# A nanobody against the TBC1D9 GRAM domain

The target was the GRAM domain of human TBC1 domain family member 9.

Target sequence: ERYRALFRLPKDEKLDGHTDCTLWTPFNKMHILGQMFVSTNYICFTSKEENLCSLIIPLREVTIVEKAD

Starting nanobody, numbered sequentially rather than by an antibody scheme: QVQLQESGGGLVQPGGSLRLSCAASGFTFSDYGMSWVRQAPGEGREWVSYIYIRINITYYADSVKGRFTIARDNVKNTLYLLMDSLKSDDTAVYYCARGYGPYFYSRHENSYDVWGQGTQVTVSS

All structures and binding effects described here were computed, not measured.

## CDR3 along target residues 51–61

In round 1, Y52F, Y105F and R107P together appeared to have no effect on predicted binding, so the starting design remained the template. In CDR2, F52 kept its contact with target I56 but lost the hydrogen bonds to target S54. In CDR3, F105 retained the backbone pairing with target S54, while P107, lacking an amide hydrogen, lost the pairing with target L52. A new hydrogen bond from binder H108 to the target N51 backbone may have compensated.

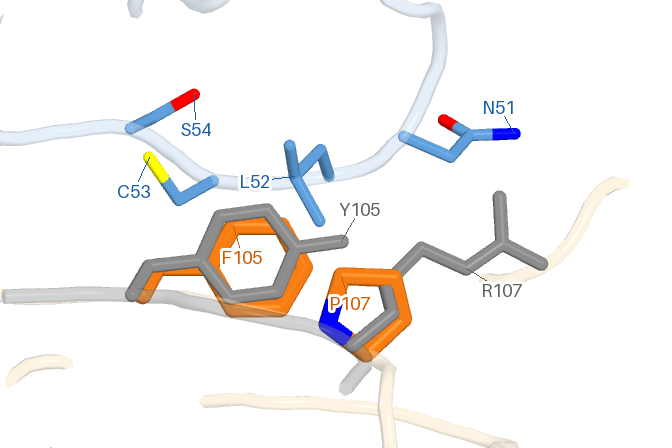
Y105F and R107P beside target N51, L52, C53 and S54, with old side chains gray, new ones orange and target residues blue. The close-ups each come from a single predicted structure, whose polar contacts are dashed; the discussion ignores those that don't recur across predictions.

With Y103F in round 2, the complex was predicted to form less readily. Binder Y103 had paired with the backbone of target I56, rested against target I56, I57, P58 and E61, and hydrogen-bonded to that glutamate. The variant could not be placed reliably, but the result suggested that this site preferred a ring bearing a polar group.

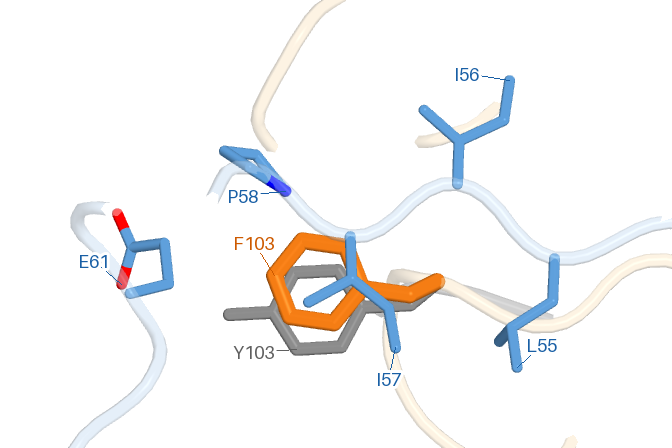
Y103F beside target I56, I57, P58 and E61.

The round 3 variant, I55Y/Y105F/S111Y, was modelled as a compromised binder. In the template, I55 touched target I56, Y105 lay along target C53 and S54, and S111 hydrogen-bonded to target N28. No dependable structure emerged. Either new tyrosine could have crowded its site, though their effects could not be separated.

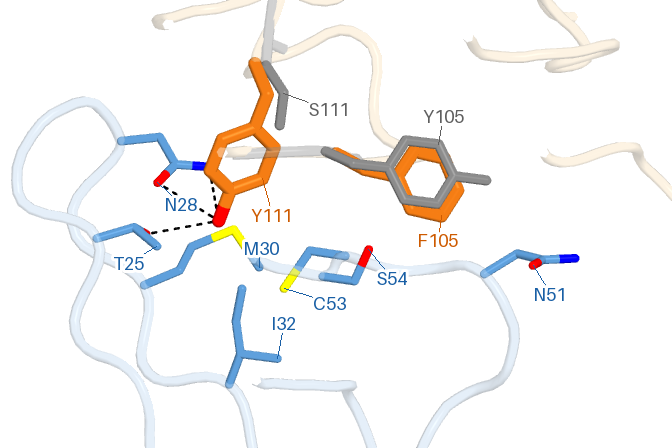
Y105F and S111Y with target residues including N28, C53 and S54.

Predicted affinity after Y103W, R107K and H108Y in round 4 stood level with that of the template, which was retained. The original residues had met the target at I56–P58 and E61, at N51 and L52, and at L52, respectively. The replacements conserved aromatic character or positive charge, which might account for the tolerance, but their own contacts were too uncertain to read.

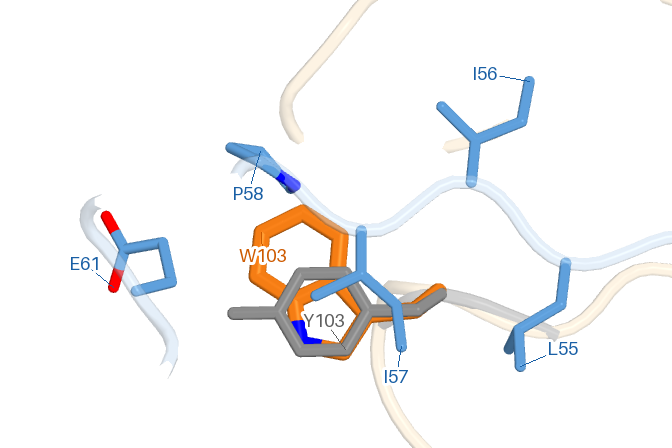
Y103W beside target I56, I57, P58 and E61.

## Target R8 and the surfaces around N28 and L52

In round 5, Y52F, T58D and S106M appeared to improve predicted binding, and the variant became the template. M106 exchanged serine's hydrogen bond to the target L52 backbone for packing against target N28, M30, I32, L52 and C53, a largely nonpolar patch suited to a long, flexible side chain. D58 kept a backbone hydrogen bond to target R8 and added a salt bridge, while F52 again lost its hydrogen bonds to target S54. Binder R107 also gained a salt bridge with target E49. Both packing and charge pairing were plausible contributors.

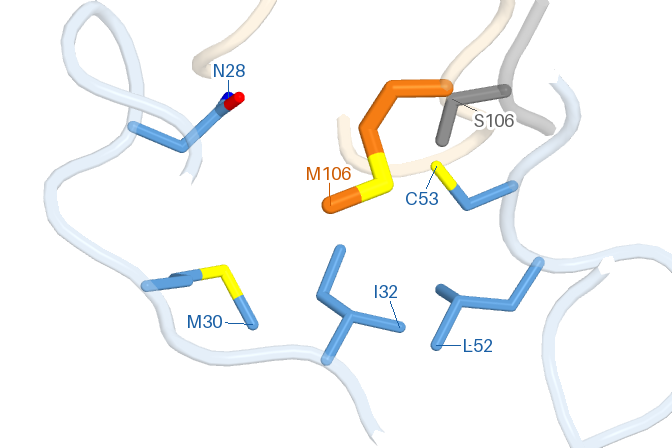
S106M among target N28, M30, I32, L52 and C53.

When the binder underwent D58Y, Y59A and R107N in round 6, its complex was expected to form far less readily. The substitutions removed the charges that had paired with target R8 and E49, along with a ring that grazed target N51, S54 and I56. Losing those salt bridges was a likely cause, although there was no trustworthy structure to check.

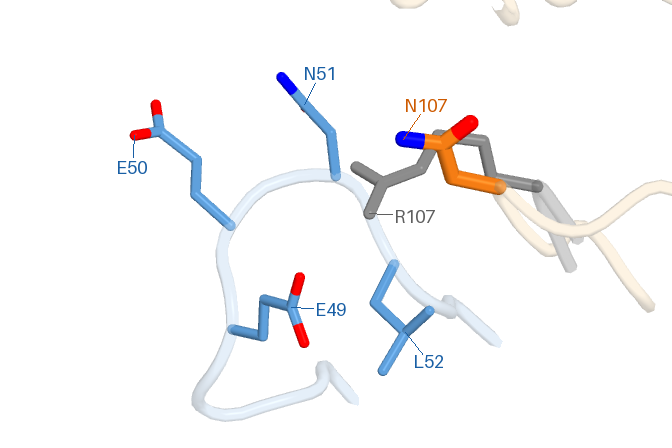
R107N beside target E49, E50, N51 and L52.

Variant S111F behaved in the round 7 prediction as a weaker binder. This CDR3 serine had hydrogen-bonded to target N28, which a phenyl side chain could not do. The new arrangement was unresolved, but together with round 3 the result suggested that a large ring fitted poorly here.

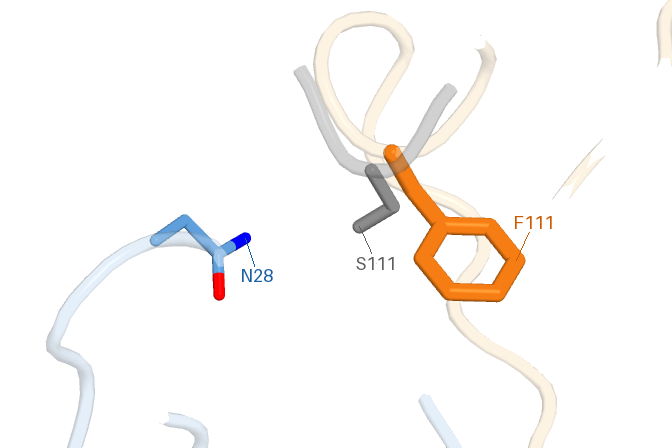
S111F beside target N28.

Computed affinity after Y100R, F104I and M106A in round 8 fell below that of the template. Binder Y100 had leaned on target F27, F104 on target T25, C53 and L55, and M106 on the patch around target I32. The variant had no reliable placement. Reduced nonpolar coverage by CDR3 was a reasonable explanation, without singling out any substitution.

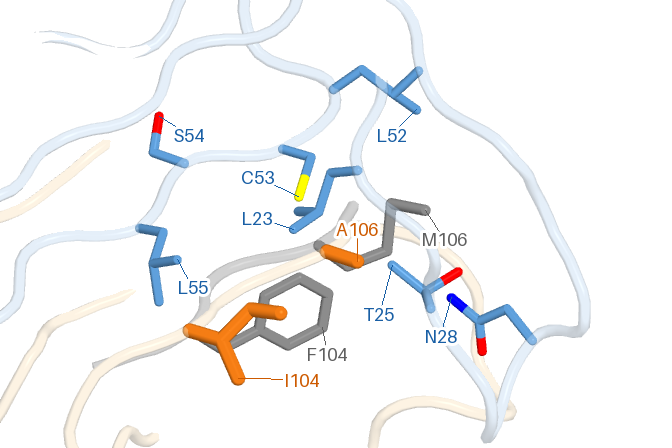
F104I and M106A with target residues including T25, N28, L52, C53 and L55.

## CDR2 facing target R8 and I56

In round 9, I57D appeared to impair predicted binding. Binder I57 had lain against target R8 and I56, and the aspartate's position could not be established. An acid might seem a natural partner for that arginine, but aspartate may have been too short to pair with it while preserving the packing.

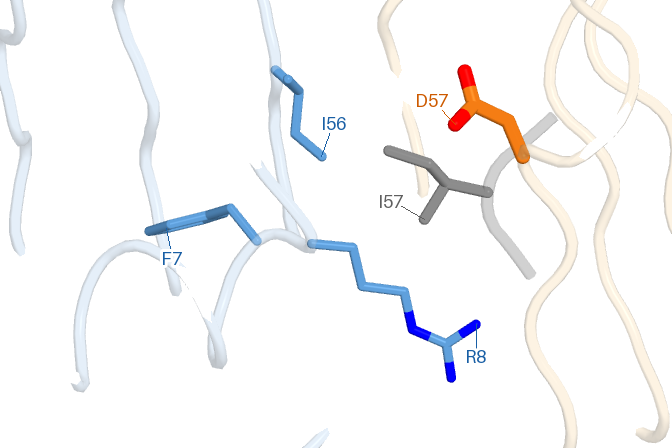
I57D beside target F7, R8 and I56.

With I53G, R54K and I57E in round 10, the complex was predicted to form far more readily, and all three entered the template. E57 preserved the packing against target R8 and I56 and added a salt bridge to the arginine, so glutamate's extra methylene may have supplied the reach that aspartate lacked. K54 gave up the salt bridge to target E61, and binder position 53 had no lasting contact before or after. Glycine might have let CDR2 adjust, so the gain could not be assigned to E57 alone.

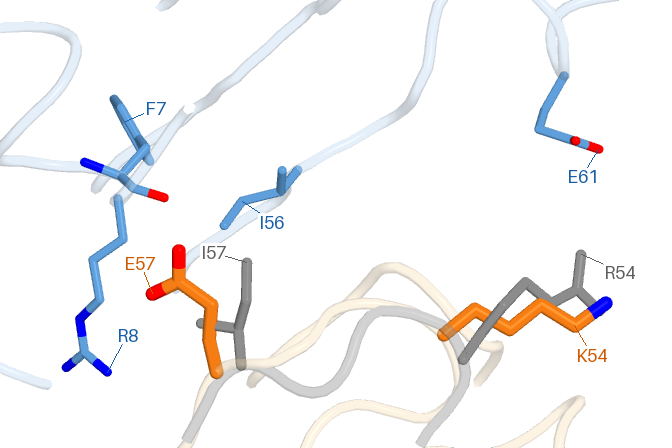
I57E and R54K with target F7, R8, I56 and E61.

## CDR3 between target F27 and N51

The round 11 variant, Y100R/Y105F/H108D, was modelled as a binder equivalent to the template and was not adopted. R100 still touched target F27. F105 lost the hydrogen bonds to target N51 but kept its backbone pairing with target S54. D108 left target M30 and L52 to hydrogen-bond with target N28. Near target E50, a salt bridge from binder K65 came with the like charge of binder D62. These gains and losses may have cancelled.

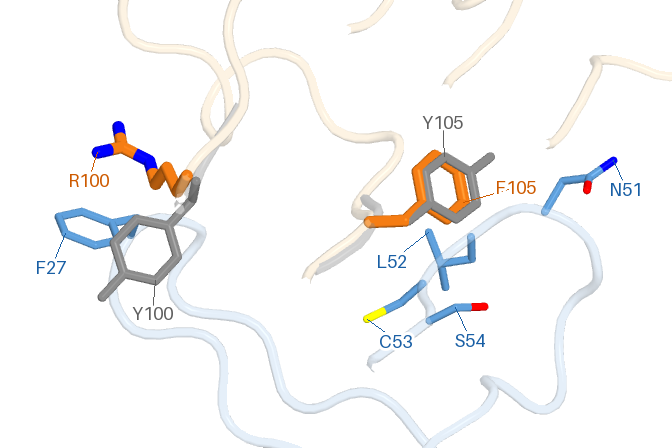
Y105F and Y100R with target F27 and N51–S54.

Predicted affinity after Y105F alone in round 12 stood level with that of the template, which kept its tyrosine. The phenyl ring lay along target N51–S54 with the backbone pairing intact. In this setting, the hydrogen bonds to target N51 seemed to add little.

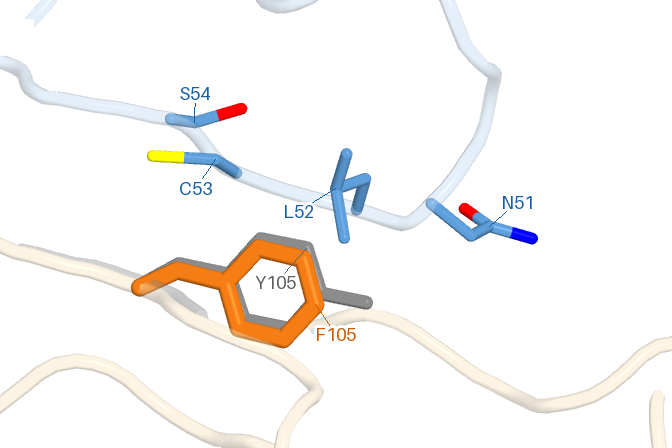
Y105F along target N51, L52, C53 and S54.

In round 13, F104L appeared to strengthen predicted binding and was carried into the template. Leucine stayed against target F27 and L55 but no longer reached target T25 or C53. Nearby, binder Y105 gained packing with target N51, and M106 lost contact with target L52. A smaller hydrophobic residue may have seated the loop more comfortably, though the contacts alone did not explain the gain.

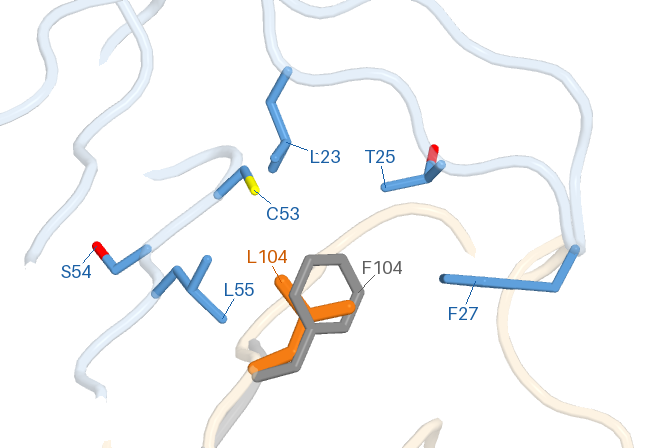
F104L with target residues including T25, F27, C53 and L55.

Once the binder carried Y100R, Y105F and E109H in round 14, its complex was expected to form less readily. R100 maintained contact with target F27, F105 lost the hydrogen bonds to target N51, and neither residue at binder position 109 engaged the target consistently. Binder H108 also lost contact with target L52. The missing bonds or the more positive loop could have contributed, but the cause remained unclear.

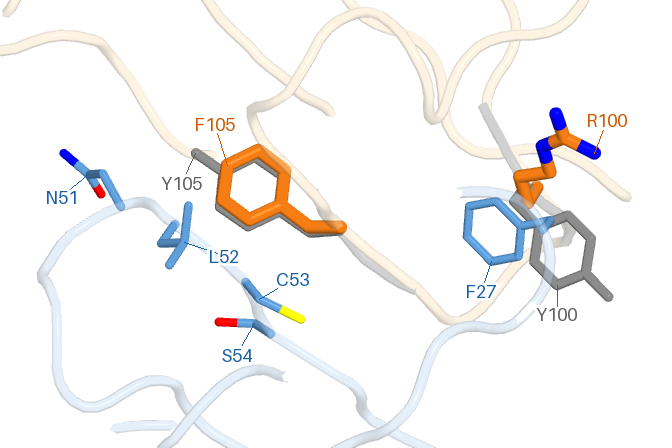
Y105F and Y100R beside target F27, N51, L52, C53 and S54.

In round 15, variant Y105F behaved as a slightly compromised binder in the prediction. As in round 12, the ring packing and backbone pairing survived while the hydrogen bonds to target N51 disappeared. This time, binder H108 also parted from target L52. The hydroxyl therefore seemed to offer a small benefit in the L104 template.

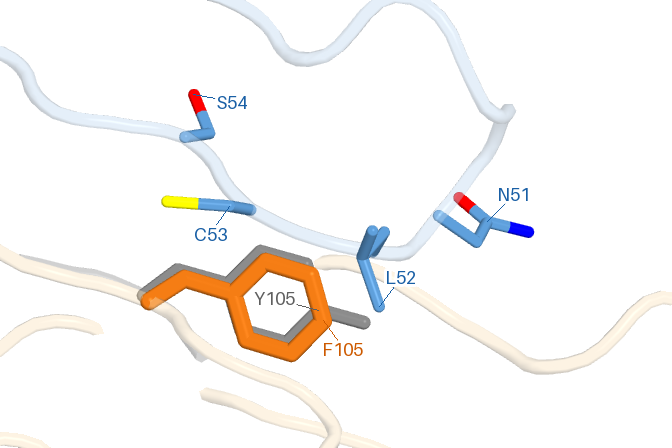
Y105F next to target N51–S54.

## CDR3 around target I32 and C53

Computed affinity after Y103K, L104I and M106I in round 16 stood far below that of the template. Y103 had covered target I57, P58 and E61, though by now without its hydrogen bond to the glutamate. L104 had met target F27 and L55, and M106 target I32 and C53. The variant's placement was doubtful. Losing the ring, or adding β-branched side chains close to the paired backbone, could have disturbed the fit.

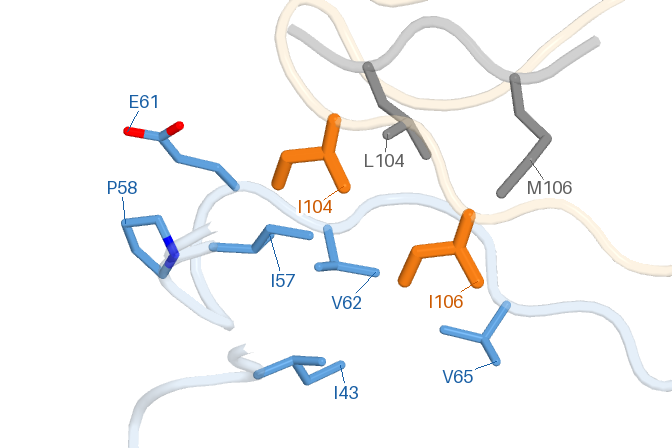
L104I and M106I, with the old binder overlaid on the new placement, near target I43, I57, P58, E61, V62 and V65.

In round 17, E57T, M106A and H108N appeared to impair predicted binding severely. In the template, E57 touched target R8, M106 reached target I32 and C53, and H108 lay against target M30 and L52. No convincing complex emerged. Each replacement was shorter and the acid near target R8 was gone, so both loops may have lost support.

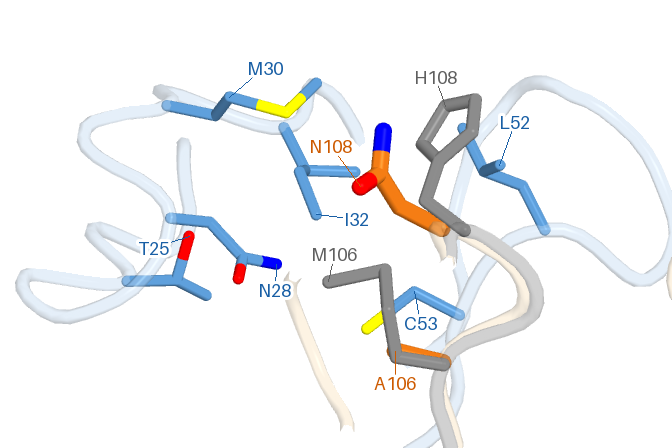
M106A and H108N with target residues including M30, I32, L52 and C53.

With E57S, M106Y and R107N in round 18, the complex was predicted to form far less readily. S57 still touched target R8, and Y106 hydrogen-bonded to target N28 while contacting target I32, L52 and C53. N107 kept the backbone pairing with target L52 but lost the salt bridge to target E49 and the hydrogen bond to the target E50 backbone. Binder Y60 and Y105 also lost hydrogen bonding to target N51 or its backbone. The lost polar interactions may have outweighed anything the tyrosine added.

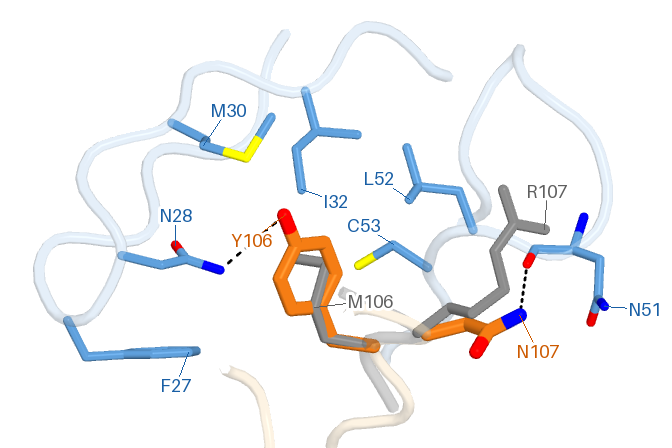
M106Y and R107N with target residues including N28, I32, N51, L52 and C53.

## The whole interface

The best design was the round 13 template, predicted to bind far better than the starting nanobody and modelled with a confident interface. It carried Y52F, I53G, R54K, I57E, T58D, F104L and S106M.

Final sequence: QVQLQESGGGLVQPGGSLRLSCAASGFTFSDYGMSWVRQAPGEGREWVSYIFGKINEDYYADSVKGRFTIARDNVKNTLYLLMDSLKSDDTAVYYCARGYGPYLYMRHENSYDVWGQGTQVTVSS

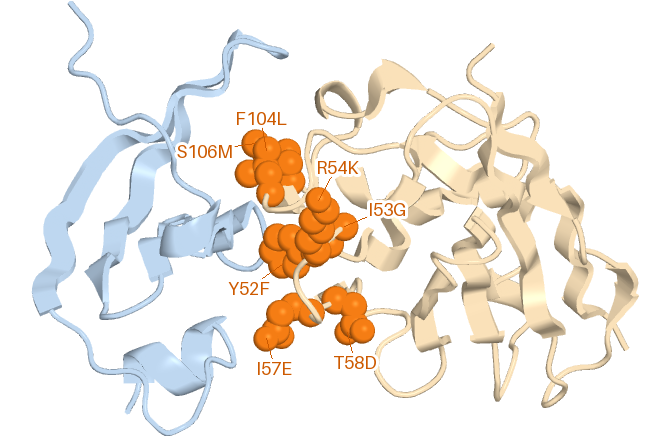
The final complex, with the target pale blue, the binder pale orange and side chains that differ from the start shown as orange spheres.

The predictions favored a CDR3 running along the target's 52–56 segment, with the backbones of binder Y103, Y105 and R107 paired to target I56, S54 and L52, respectively. Among the side chains, they favored tyrosine at 103 near target P58 and E61, leucine over phenylalanine at 104 against target F27 and L55, and an aromatic ring at 105, with at most a slight preference for tyrosine. Flexible, nonpolar methionine at 106 suited target I32 and C53, and arginine at 107 complemented target E49. Both preferences rested on combined substitutions, and position 107 had tolerated change before its salt bridge appeared.

In CDR2, the favored design set hydrophobic F52 and I55 against target I56 and acidic E57 and D58 near target R8. Their salt bridges came and went between models and were absent from the final one, so the evidence pointed to an acidic neighborhood more than to a fixed pairing.

The predictions disfavored aspartate at binder position 57 and phenylalanine at 103 or 111, each tested alone. The largest predicted losses came from combinations that removed the charges facing target R8 and E49, or that replaced M106 along with other residues touching the target.